Tuning a nanobody against acylphosphatase-2

The target is acylphosphatase-2 from the melanogaster group of fruit flies: MGIPDIRLLVTLDFEVYGHVQGLNLTKDTRDRCTKAGITGWVKNSKQGTIVGKMQGPKEEVDKLIAWLSSEGSPGCQIDRCDVRNVGNLSRLDYKDFAIRF

The starting nanobody, numbered sequentially like the target: DVQLVESGGGLVQPGGSLRLSCAYSGSISIYAKMDWYRQAPGKERELVAGIGRSFLTGADSTNYADSVKGRFTISRDSAKNTVYLQMNSLKPEDTAVYYCNANNRLNRDYYDYWGQGTQVTVSS

Structure prediction before any mutation:
Amino acid sequence: MGIPDIRLLVTLDFEVYGHVQGLNLTKDTRDRCTKAGITGWVKNSKQGTIVGKMQGPKEEVDKLIAWLSSEGSPGCQIDRCDVRNVGNLSRLDYKDFAIRF
Amino acid sequence: DVQLVESGGGLVQPGGSLRLSCAYSGSISIYAKMDWYRQAPGKERELVAGIGRSFLTGADSTNYADSVKGRFTISRDSAKNTVYLQMNSLKPEDTAVYYCNANNRLNRDYYDYWGQGTQVTVSS
């Protein structure tokens, strides 16, 4: 029996409102999440928002949420970032971070 | 409703120091970002410094414009509903009206409030 990974893993759902589609936000979110070891998915919604799920180290997910609630990709205008269903995990449910369609 | 009132501006010689205060009233989310902006005559308003609380970890975080790093320090005293900007080693280019801003774009507690500003003049 090994020592458990003591990095705190979190899961959350997010939705980003504003002028956020058609500006590479989903690609940049995937790239940033991948680099940070965050798994999950992101997509453009029918309502004009960006929606998704992130799972990963608490500190890294924190940075992603800060970015999505302020800057986003070049040209984005972020009006609001809603975060829901926040929870702790013992293991990640996803293998990578993917763009869904 | 949130009201923001800046104070502590004035005339100071180059190399001097000032401490600006921003007193706020009303309810502010613990996740609200409190920022100082400045606007010099004929220029666009620019971010000077900000202080926020990270959503998941709860850690305070600060950010600064490159032009003020190492000279200015932002801090918050939540018990007094006040944010401070300590400005050291002031230069003539720091001359501006300084504005306090409280904002939140995270979750349902959206808001964006501005104070009326306080003048800082750095001149010999």

The structures and binding effects here, however plausible, are predictions and not measurements.

Would you keep an L56F/R108D variant or drop it? Drop it; predicted binding suffers. In the starting binder, Leu56 of CDR2 rests against the target's Lys58, Val61 and Asp62, while Arg108 of CDR3 only grazes the target's Asp82. The variant adds an aromatic ring and reverses a charge, but it cannot be placed reliably on the target, so the cause is unclear.

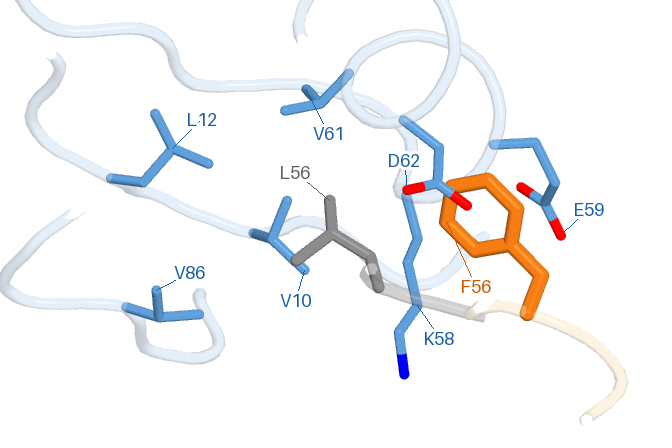
L56F overlaid on the earlier pose near the target's Lys58, Val61 and Asp62, with the old side chain gray, the new one orange and target residues blue. Throughout, dashed lines are the polar contacts of just the one model drawn; the description keeps to bonds found in a majority of the models.

Is predicted binding worse or better with I30S/S54G/N104Y? Worse. The binder's Ile30 in CDR1 and Asn104 in CDR3 have no consistent contacts to lose, though Ser54 in CDR2 leans on the target's Asp62. No dependable pose emerges, and the contacts don't single out a culprit.

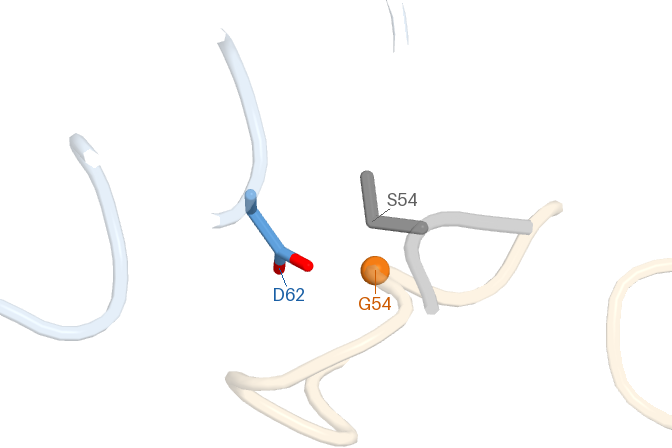
S54G beside the target's Asp62.

Is F55L/N104Y an improvement over the running best, still the starting design? No, it's a predicted step backward. The binder's Phe55 in CDR2 meets the target's Val83 and hydrogen-bonds to Asp62 through its backbone. Leucine could in principle do both, yet the variant's placement is uncertain. N104Y has now appeared in two setbacks, though never alone.

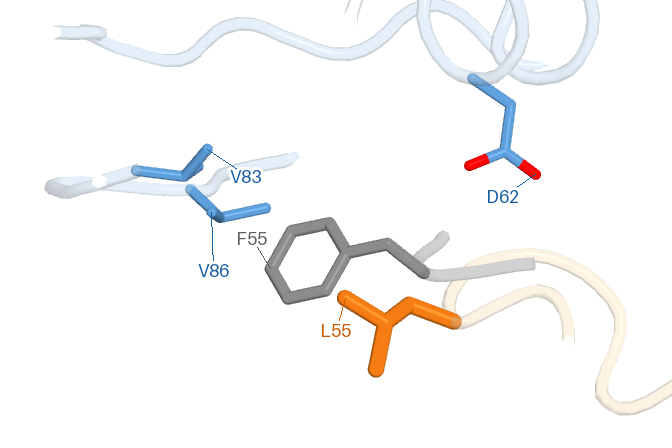
F55L overlaid on the earlier pose near the target's Asp62 and Val83.

Does G52M/S54G tend to improve or spoil binding? It tends to improve it, by prediction. The binder's Gly52 in CDR2 has no side chain to offer, whereas Met52 reaches Ala66 on the target's helix, a good match for a flexible, nonpolar residue. Gly54 gives up most of serine's contact with the target's Asp62 and may let the loop bend more freely. The credit can't be divided, and both mutations enter the running best.

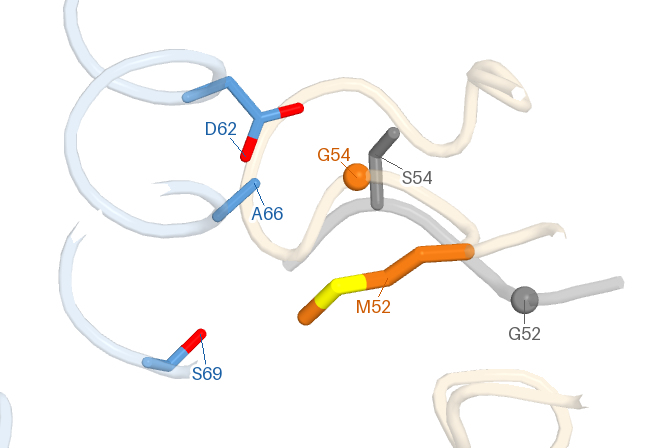
G52M/S54G with the target's Asp62, Ala66 and Ser69.

Does G54E/F55L/N107S retain less affinity than the running best? Yes, far less is predicted, and the pose becomes unreliable. Glutamate at binder position 54 would bring a negative charge toward the target's Asp62. The mutations also replace Asn107 in CDR3, which hydrogen-bonds to the backbone of the target's strand at Cys81 and Val83. Repulsion and a weakened hold on that strand are both plausible.

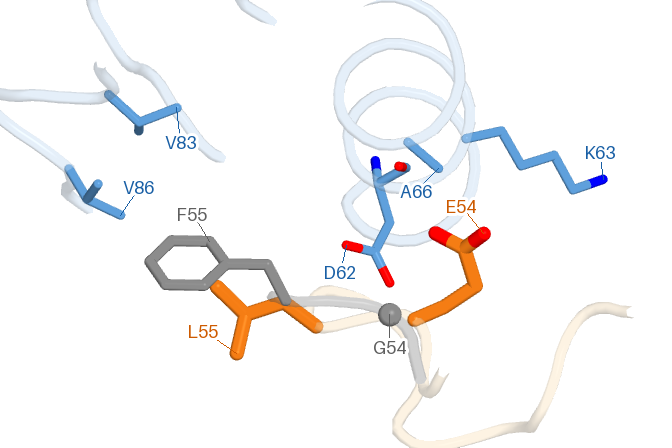
F55L/G54E overlaid on the earlier pose near the target's Asp62, Lys63 and Val83.

Does F55L/N104Y represent an improvement now that Met52 and Gly54 are in the binder? No, it is a large predicted regression. Again there is no trustworthy pose to show whether Leu55 keeps phenylalanine's contact with the target's Val83. The pair fares badly in both backgrounds, for reasons the contacts don't reveal.

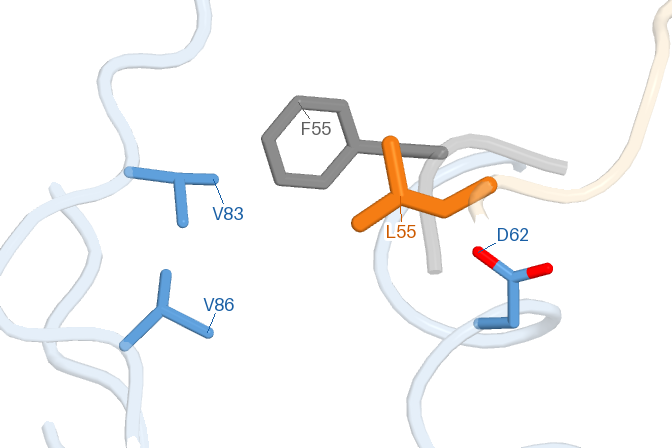
F55L overlaid on the earlier pose near the target's Val83 and Val86.

Would you keep T57Y/N107Y or drop it? Drop it; predicted binding suffers badly. The binder's Thr57 in CDR2 nestles against the target's Lys58, Glu59 and Asp62, hydrogen-bonding to Asp62 through both backbone and side chain. Asn107 holds the target's strand. Tyrosines may be too bulky for these close polar contacts, though the variant has no clear pose to confirm it.

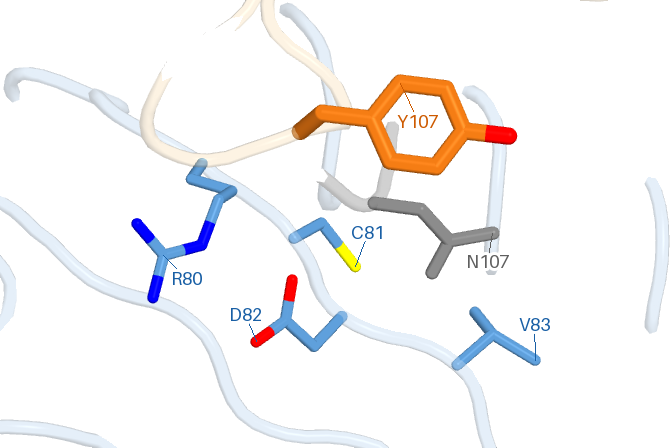
N107Y overlaid on the earlier pose near the target's Arg80 through Val83.

Is predicted binding worse or better with L106T/R108K? Much worse, with no settled placement. In the running best, Leu106 of CDR3 lies against the target's Ile65, Ser69 and Cys81, and Arg108 sits near the target's Arg80, a like charge. Threonine offers less nonpolar surface, while lysine keeps the positive charge, so the pair probably weakens packing without easing repulsion.

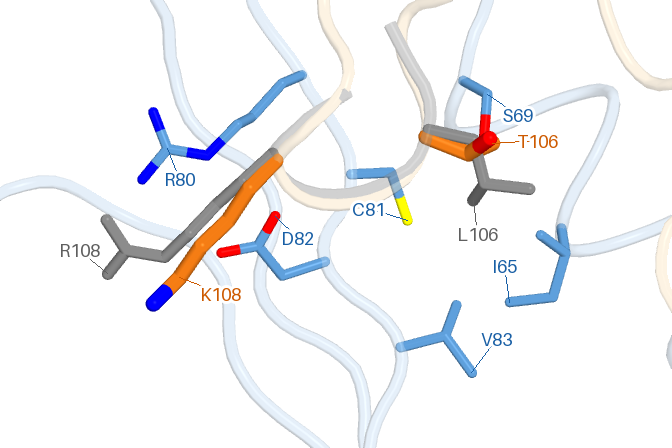
L106T/R108K with the target's Ile65, Ser69, Arg80 and Cys81.

Is T57E/N107W an improvement over the running best? No, it's a long step backward in the predictions. Glutamate replaces the binder's threonine right beside the target's acidic Glu59 and Asp62, and tryptophan puts a large ring where asparagine bonds to the target's backbone. Either could explain why no convincing pose appears.

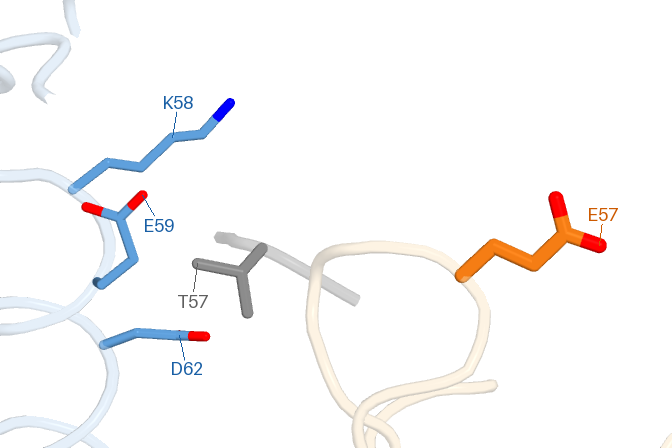
T57E overlaid on the earlier pose near the target's Lys58, Glu59 and Asp62.

Does Y31L/F55I tend to improve or spoil binding? The prediction is that it improves it. The binder's Ile55 keeps both of phenylalanine's contacts, the backbone hydrogen bond to the target's Asp62 and the nonpolar contact with Val83, so an aromatic ring seems unnecessary here. Position 31 in CDR1 makes no lasting contact as either tyrosine or leucine. The contacts don't explain the gain, but both mutations are carried forward.

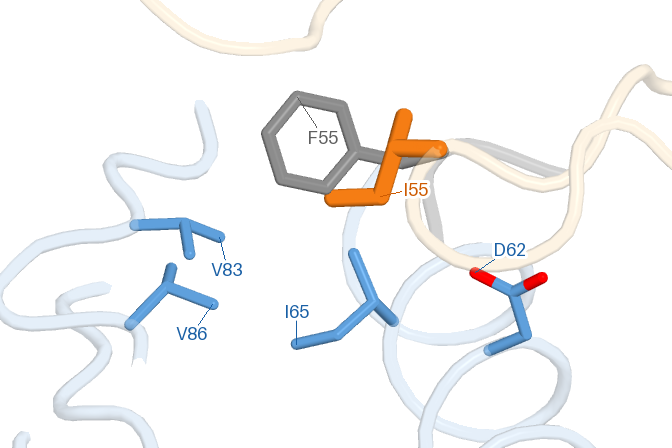
F55I with the target's Asp62, Ile65, Val83 and Val86.

Does N104F/L106E retain less affinity than the running best? Yes, it is predicted to retain much less. The binder's Leu106 now lies against the target's Ser69 and Cys81, neither of which offers glutamate a countercharge. Phe104 adds bulk at a position with no regular contact. Without a reliable pose, their effects can't be separated.

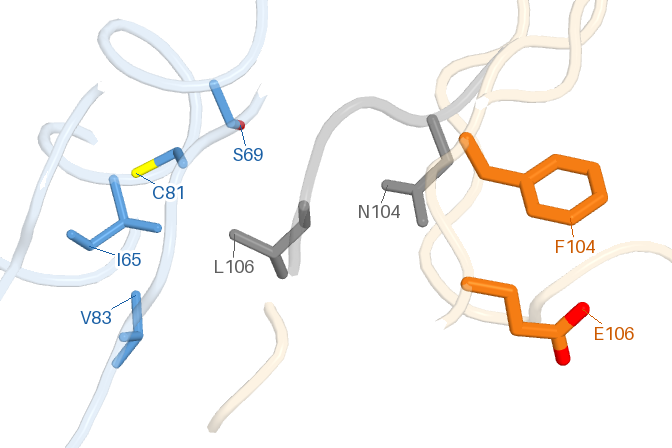
L106E/N104F overlaid on the earlier pose near the target's Ser69 and Cys81.

Does G54A/L106G represent an improvement in binding? No, it is a steep predicted regression, and the binder's placement is in doubt. Gly106 removes the side chain that meets the target's Ser69 and Cys81 and may loosen CDR3. Ala54 adds only a methyl group near the target's Asp62, but it also restricts a backbone that glycine leaves flexible.

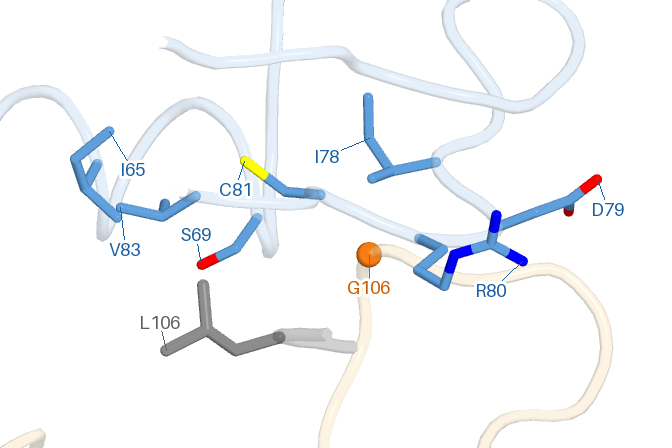
L106G overlaid on the earlier pose near the target's Ile65, Ser69 and Cys81.

Would you keep M52R/L106D or drop it? Drop it; predicted binding falls sharply. Both mutations put a charge where the binder makes a nonpolar contact, Met52 with the target's Ala66 and Leu106 with its Ser69 and Cys81. Shielding a charge from water is costly without a partner, which may be why no credible pose forms.

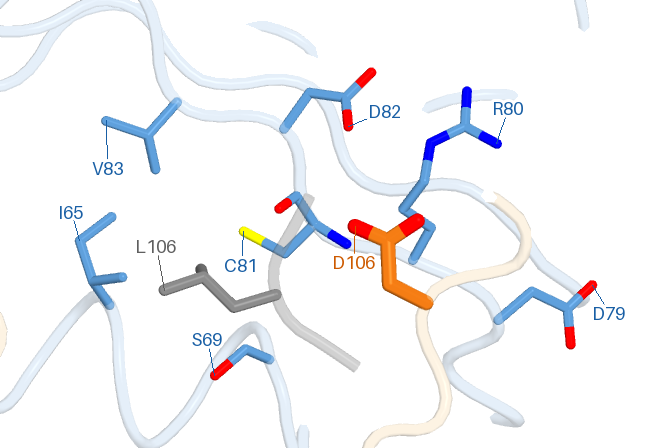
L106D overlaid on the earlier pose near the target's Ser69 and Cys81.

Is predicted binding worse or better with G50S/L56F/R108D? Better, and the pose shifts. The binder's Ser50 in CDR2 gains a hydrogen bond to the target's Ser70. Phe56 keeps leucine's contacts and extends to the target's Val10, Leu12 and Val86, a nonpolar patch suited to a broad ring. Asp108 trades arginine's like-charge encounter with the target's Arg80 for a salt bridge to Arg84.

Elsewhere, the binder's Lys33 and Asn63 reach the target's Ser69 and Ser70. The binder's Thr57 loses its packing against the target's Asp62, and Arg105 in CDR3 leaves the target's Ile78 and Asp79 and comes close to Arg80. L56F/R108D hurt the starting design, so the pair's value apparently depends on Ser50, the intervening mutations or both. All three join the running best.

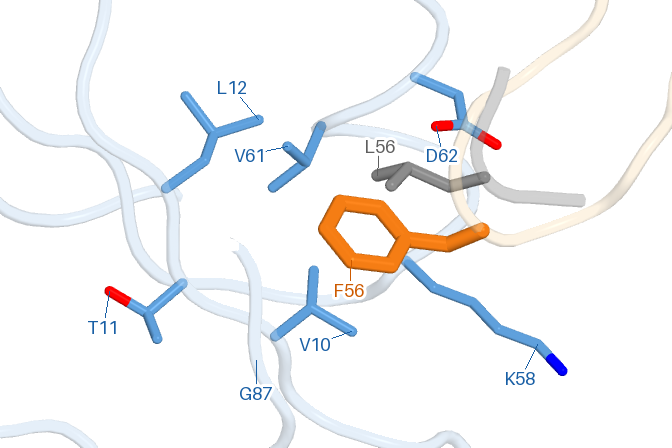
L56F with the target's Val10, Leu12, Lys58, Val61 and Asp62.

Is S29D/L106E an improvement over the running best? No, it's a predicted step backward. In the shifted pose, the binder's Leu106 rests on the target's Val83, which Glu106 merely brushes, as might be expected of a charge facing a nonpolar side chain. The binder also loses its Ser50 and Asn63 contacts with the target's Ser70. Position 29 in CDR1 has no regular contact before or after.

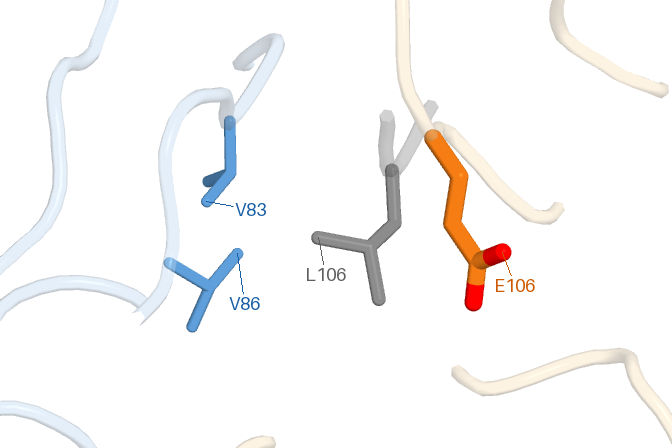
L106E with the target's Val83 and Val86.

Does R105K/D108E tend to improve or spoil binding? It tends to spoil it in the predictions, although both charges are preserved. The binder's Arg105 forms a salt bridge with the target's Asp82 and pairs backbone to backbone with Val83. Lys105 loses that bridge and pairs with Cys81 instead, while Glu108 loses the bridge to the target's Arg84. Side-chain length and shape seem to matter along with charge.

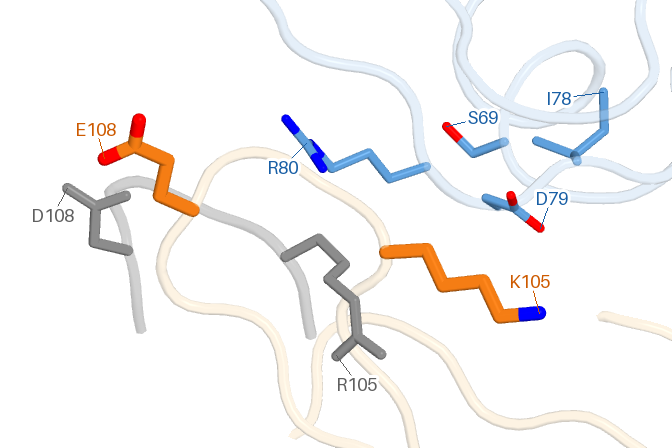
R105K/D108E near the target's Ile78, Asp79 and Arg80, with the old binder overlaid on the new pose.

Does K33Y/F56N/L106K retain less affinity than the running best? Yes, far less is expected, and no firm pose remains. The binder's Phe56 gives way to a small polar residue at the target's nonpolar patch, and Leu106 to a charged one beside the target's Val83. Tyrosine also replaces Lys33 in CDR1, which touches the target's Ser69. Lost hydrophobic contact is a likely contributor.

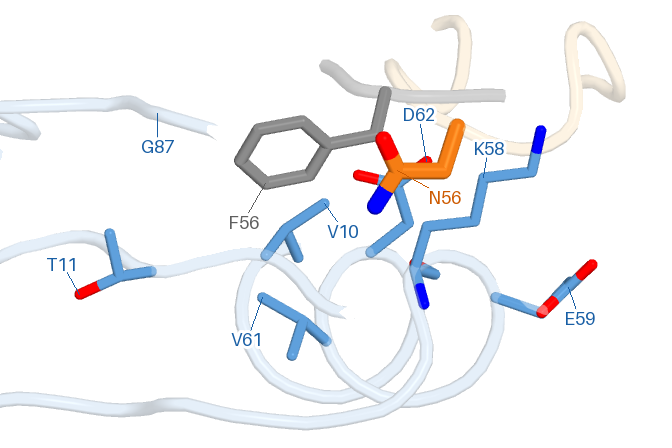
F56N overlaid on the earlier pose near the target's Val10, Lys58, Val61 and Asp62.

Does S50L/I55V/R105K represent an improvement in binding? No, it is a major predicted regression. The binder's Leu50 has no hydroxyl to bond with the target's Ser70, and the shorter Val55 no longer reaches the target's Val83. Lys105 again lacks the salt bridge to the target's Asp82, and CDR3 slips back to its earlier backbone pairing with Cys81. The damage may come from several places at once.

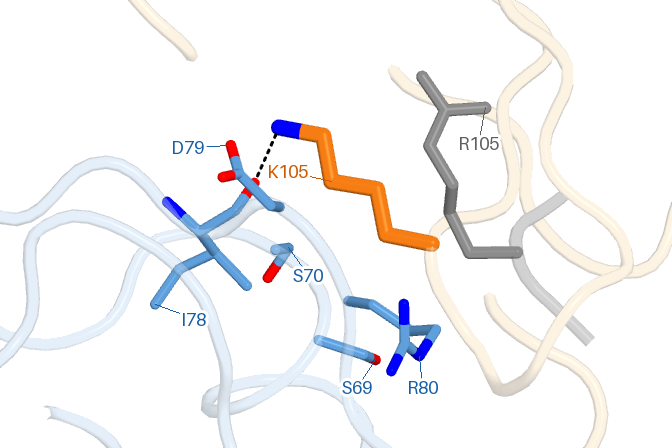
R105K near the target's Ile78, Asp79 and Arg80, with the old binder overlaid on the new pose.

Would you keep S50Q/G54A or drop it? Drop it; predicted binding suffers greatly. The binder's Gln50 is polar but only skims the target's Ser69 and Ser70, without serine's hydrogen bond, which suggests that this spot suits a short side chain. Ala54 makes more contact with the target's Asp62 than glycine does, a reminder that added contact need not mean a better design.

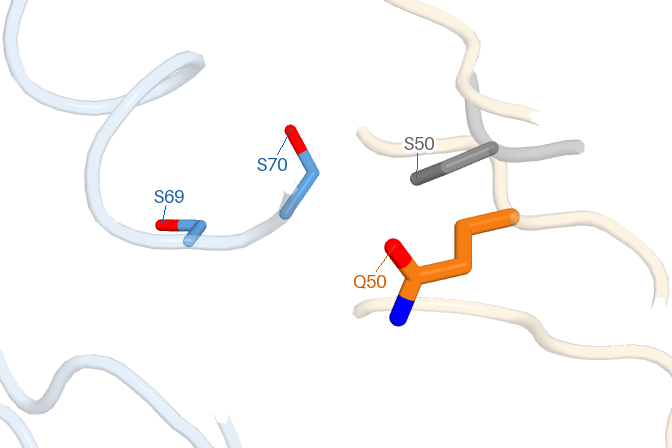
S50Q with the target's Ser69 and Ser70.

The best design overall carries Y31L/G50S/G52M/S54G/F55I/L56F/R108D. It is predicted to bind far better than the start, with moderate confidence in the modelled interface.

Its sequence is: DVQLVESGGGLVQPGGSLRLSCAYSGSISILAKMDWYRQAPGKERELVASIMRGIFTGADSTNYADSVKGRFTISRDSAKNTVYLQMNSLKPEDTAVYYCNANNRLNDDYYDYWGQGTQVTVSS

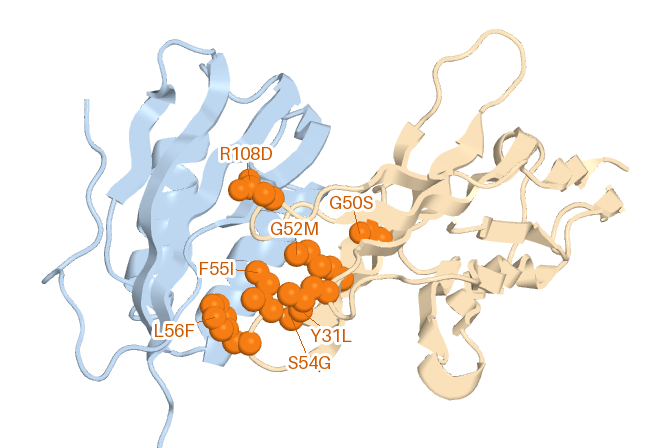
The final complex, with the target pale blue, the binder pale orange and the side chains that differ from the start as orange spheres.

So what does this target want? Along its helix, the predictions favor a binder with a small hydrogen-bonding residue at 50 for the target's Ser70, methionine at 52 against Ile65 and Ala66, and glycine at 54. Binder positions 55 to 57 hold the target's Asp62 through backbone hydrogen bonds, with isoleucine at 55 reaching Val83, phenylalanine at 56 covering Val10, Leu12, Val61 and Val86, and threonine at 57 adding a hydroxyl bond.

Along the target's strand, they favor the binder's Arg105 opposite Asp82, Leu106 against Val83, Asn107 bonding to the backbone at Val83 and Asn85, and Asp108 opposite Arg84. They argue against charged or small residues at binder position 106, bulk at 50, 57, 104 or 107, acids near the target's Asp62, and even like-for-like swaps in the salt bridges. Because every mutation is tested alongside others, these preferences are inferences, and they may change when the pose does.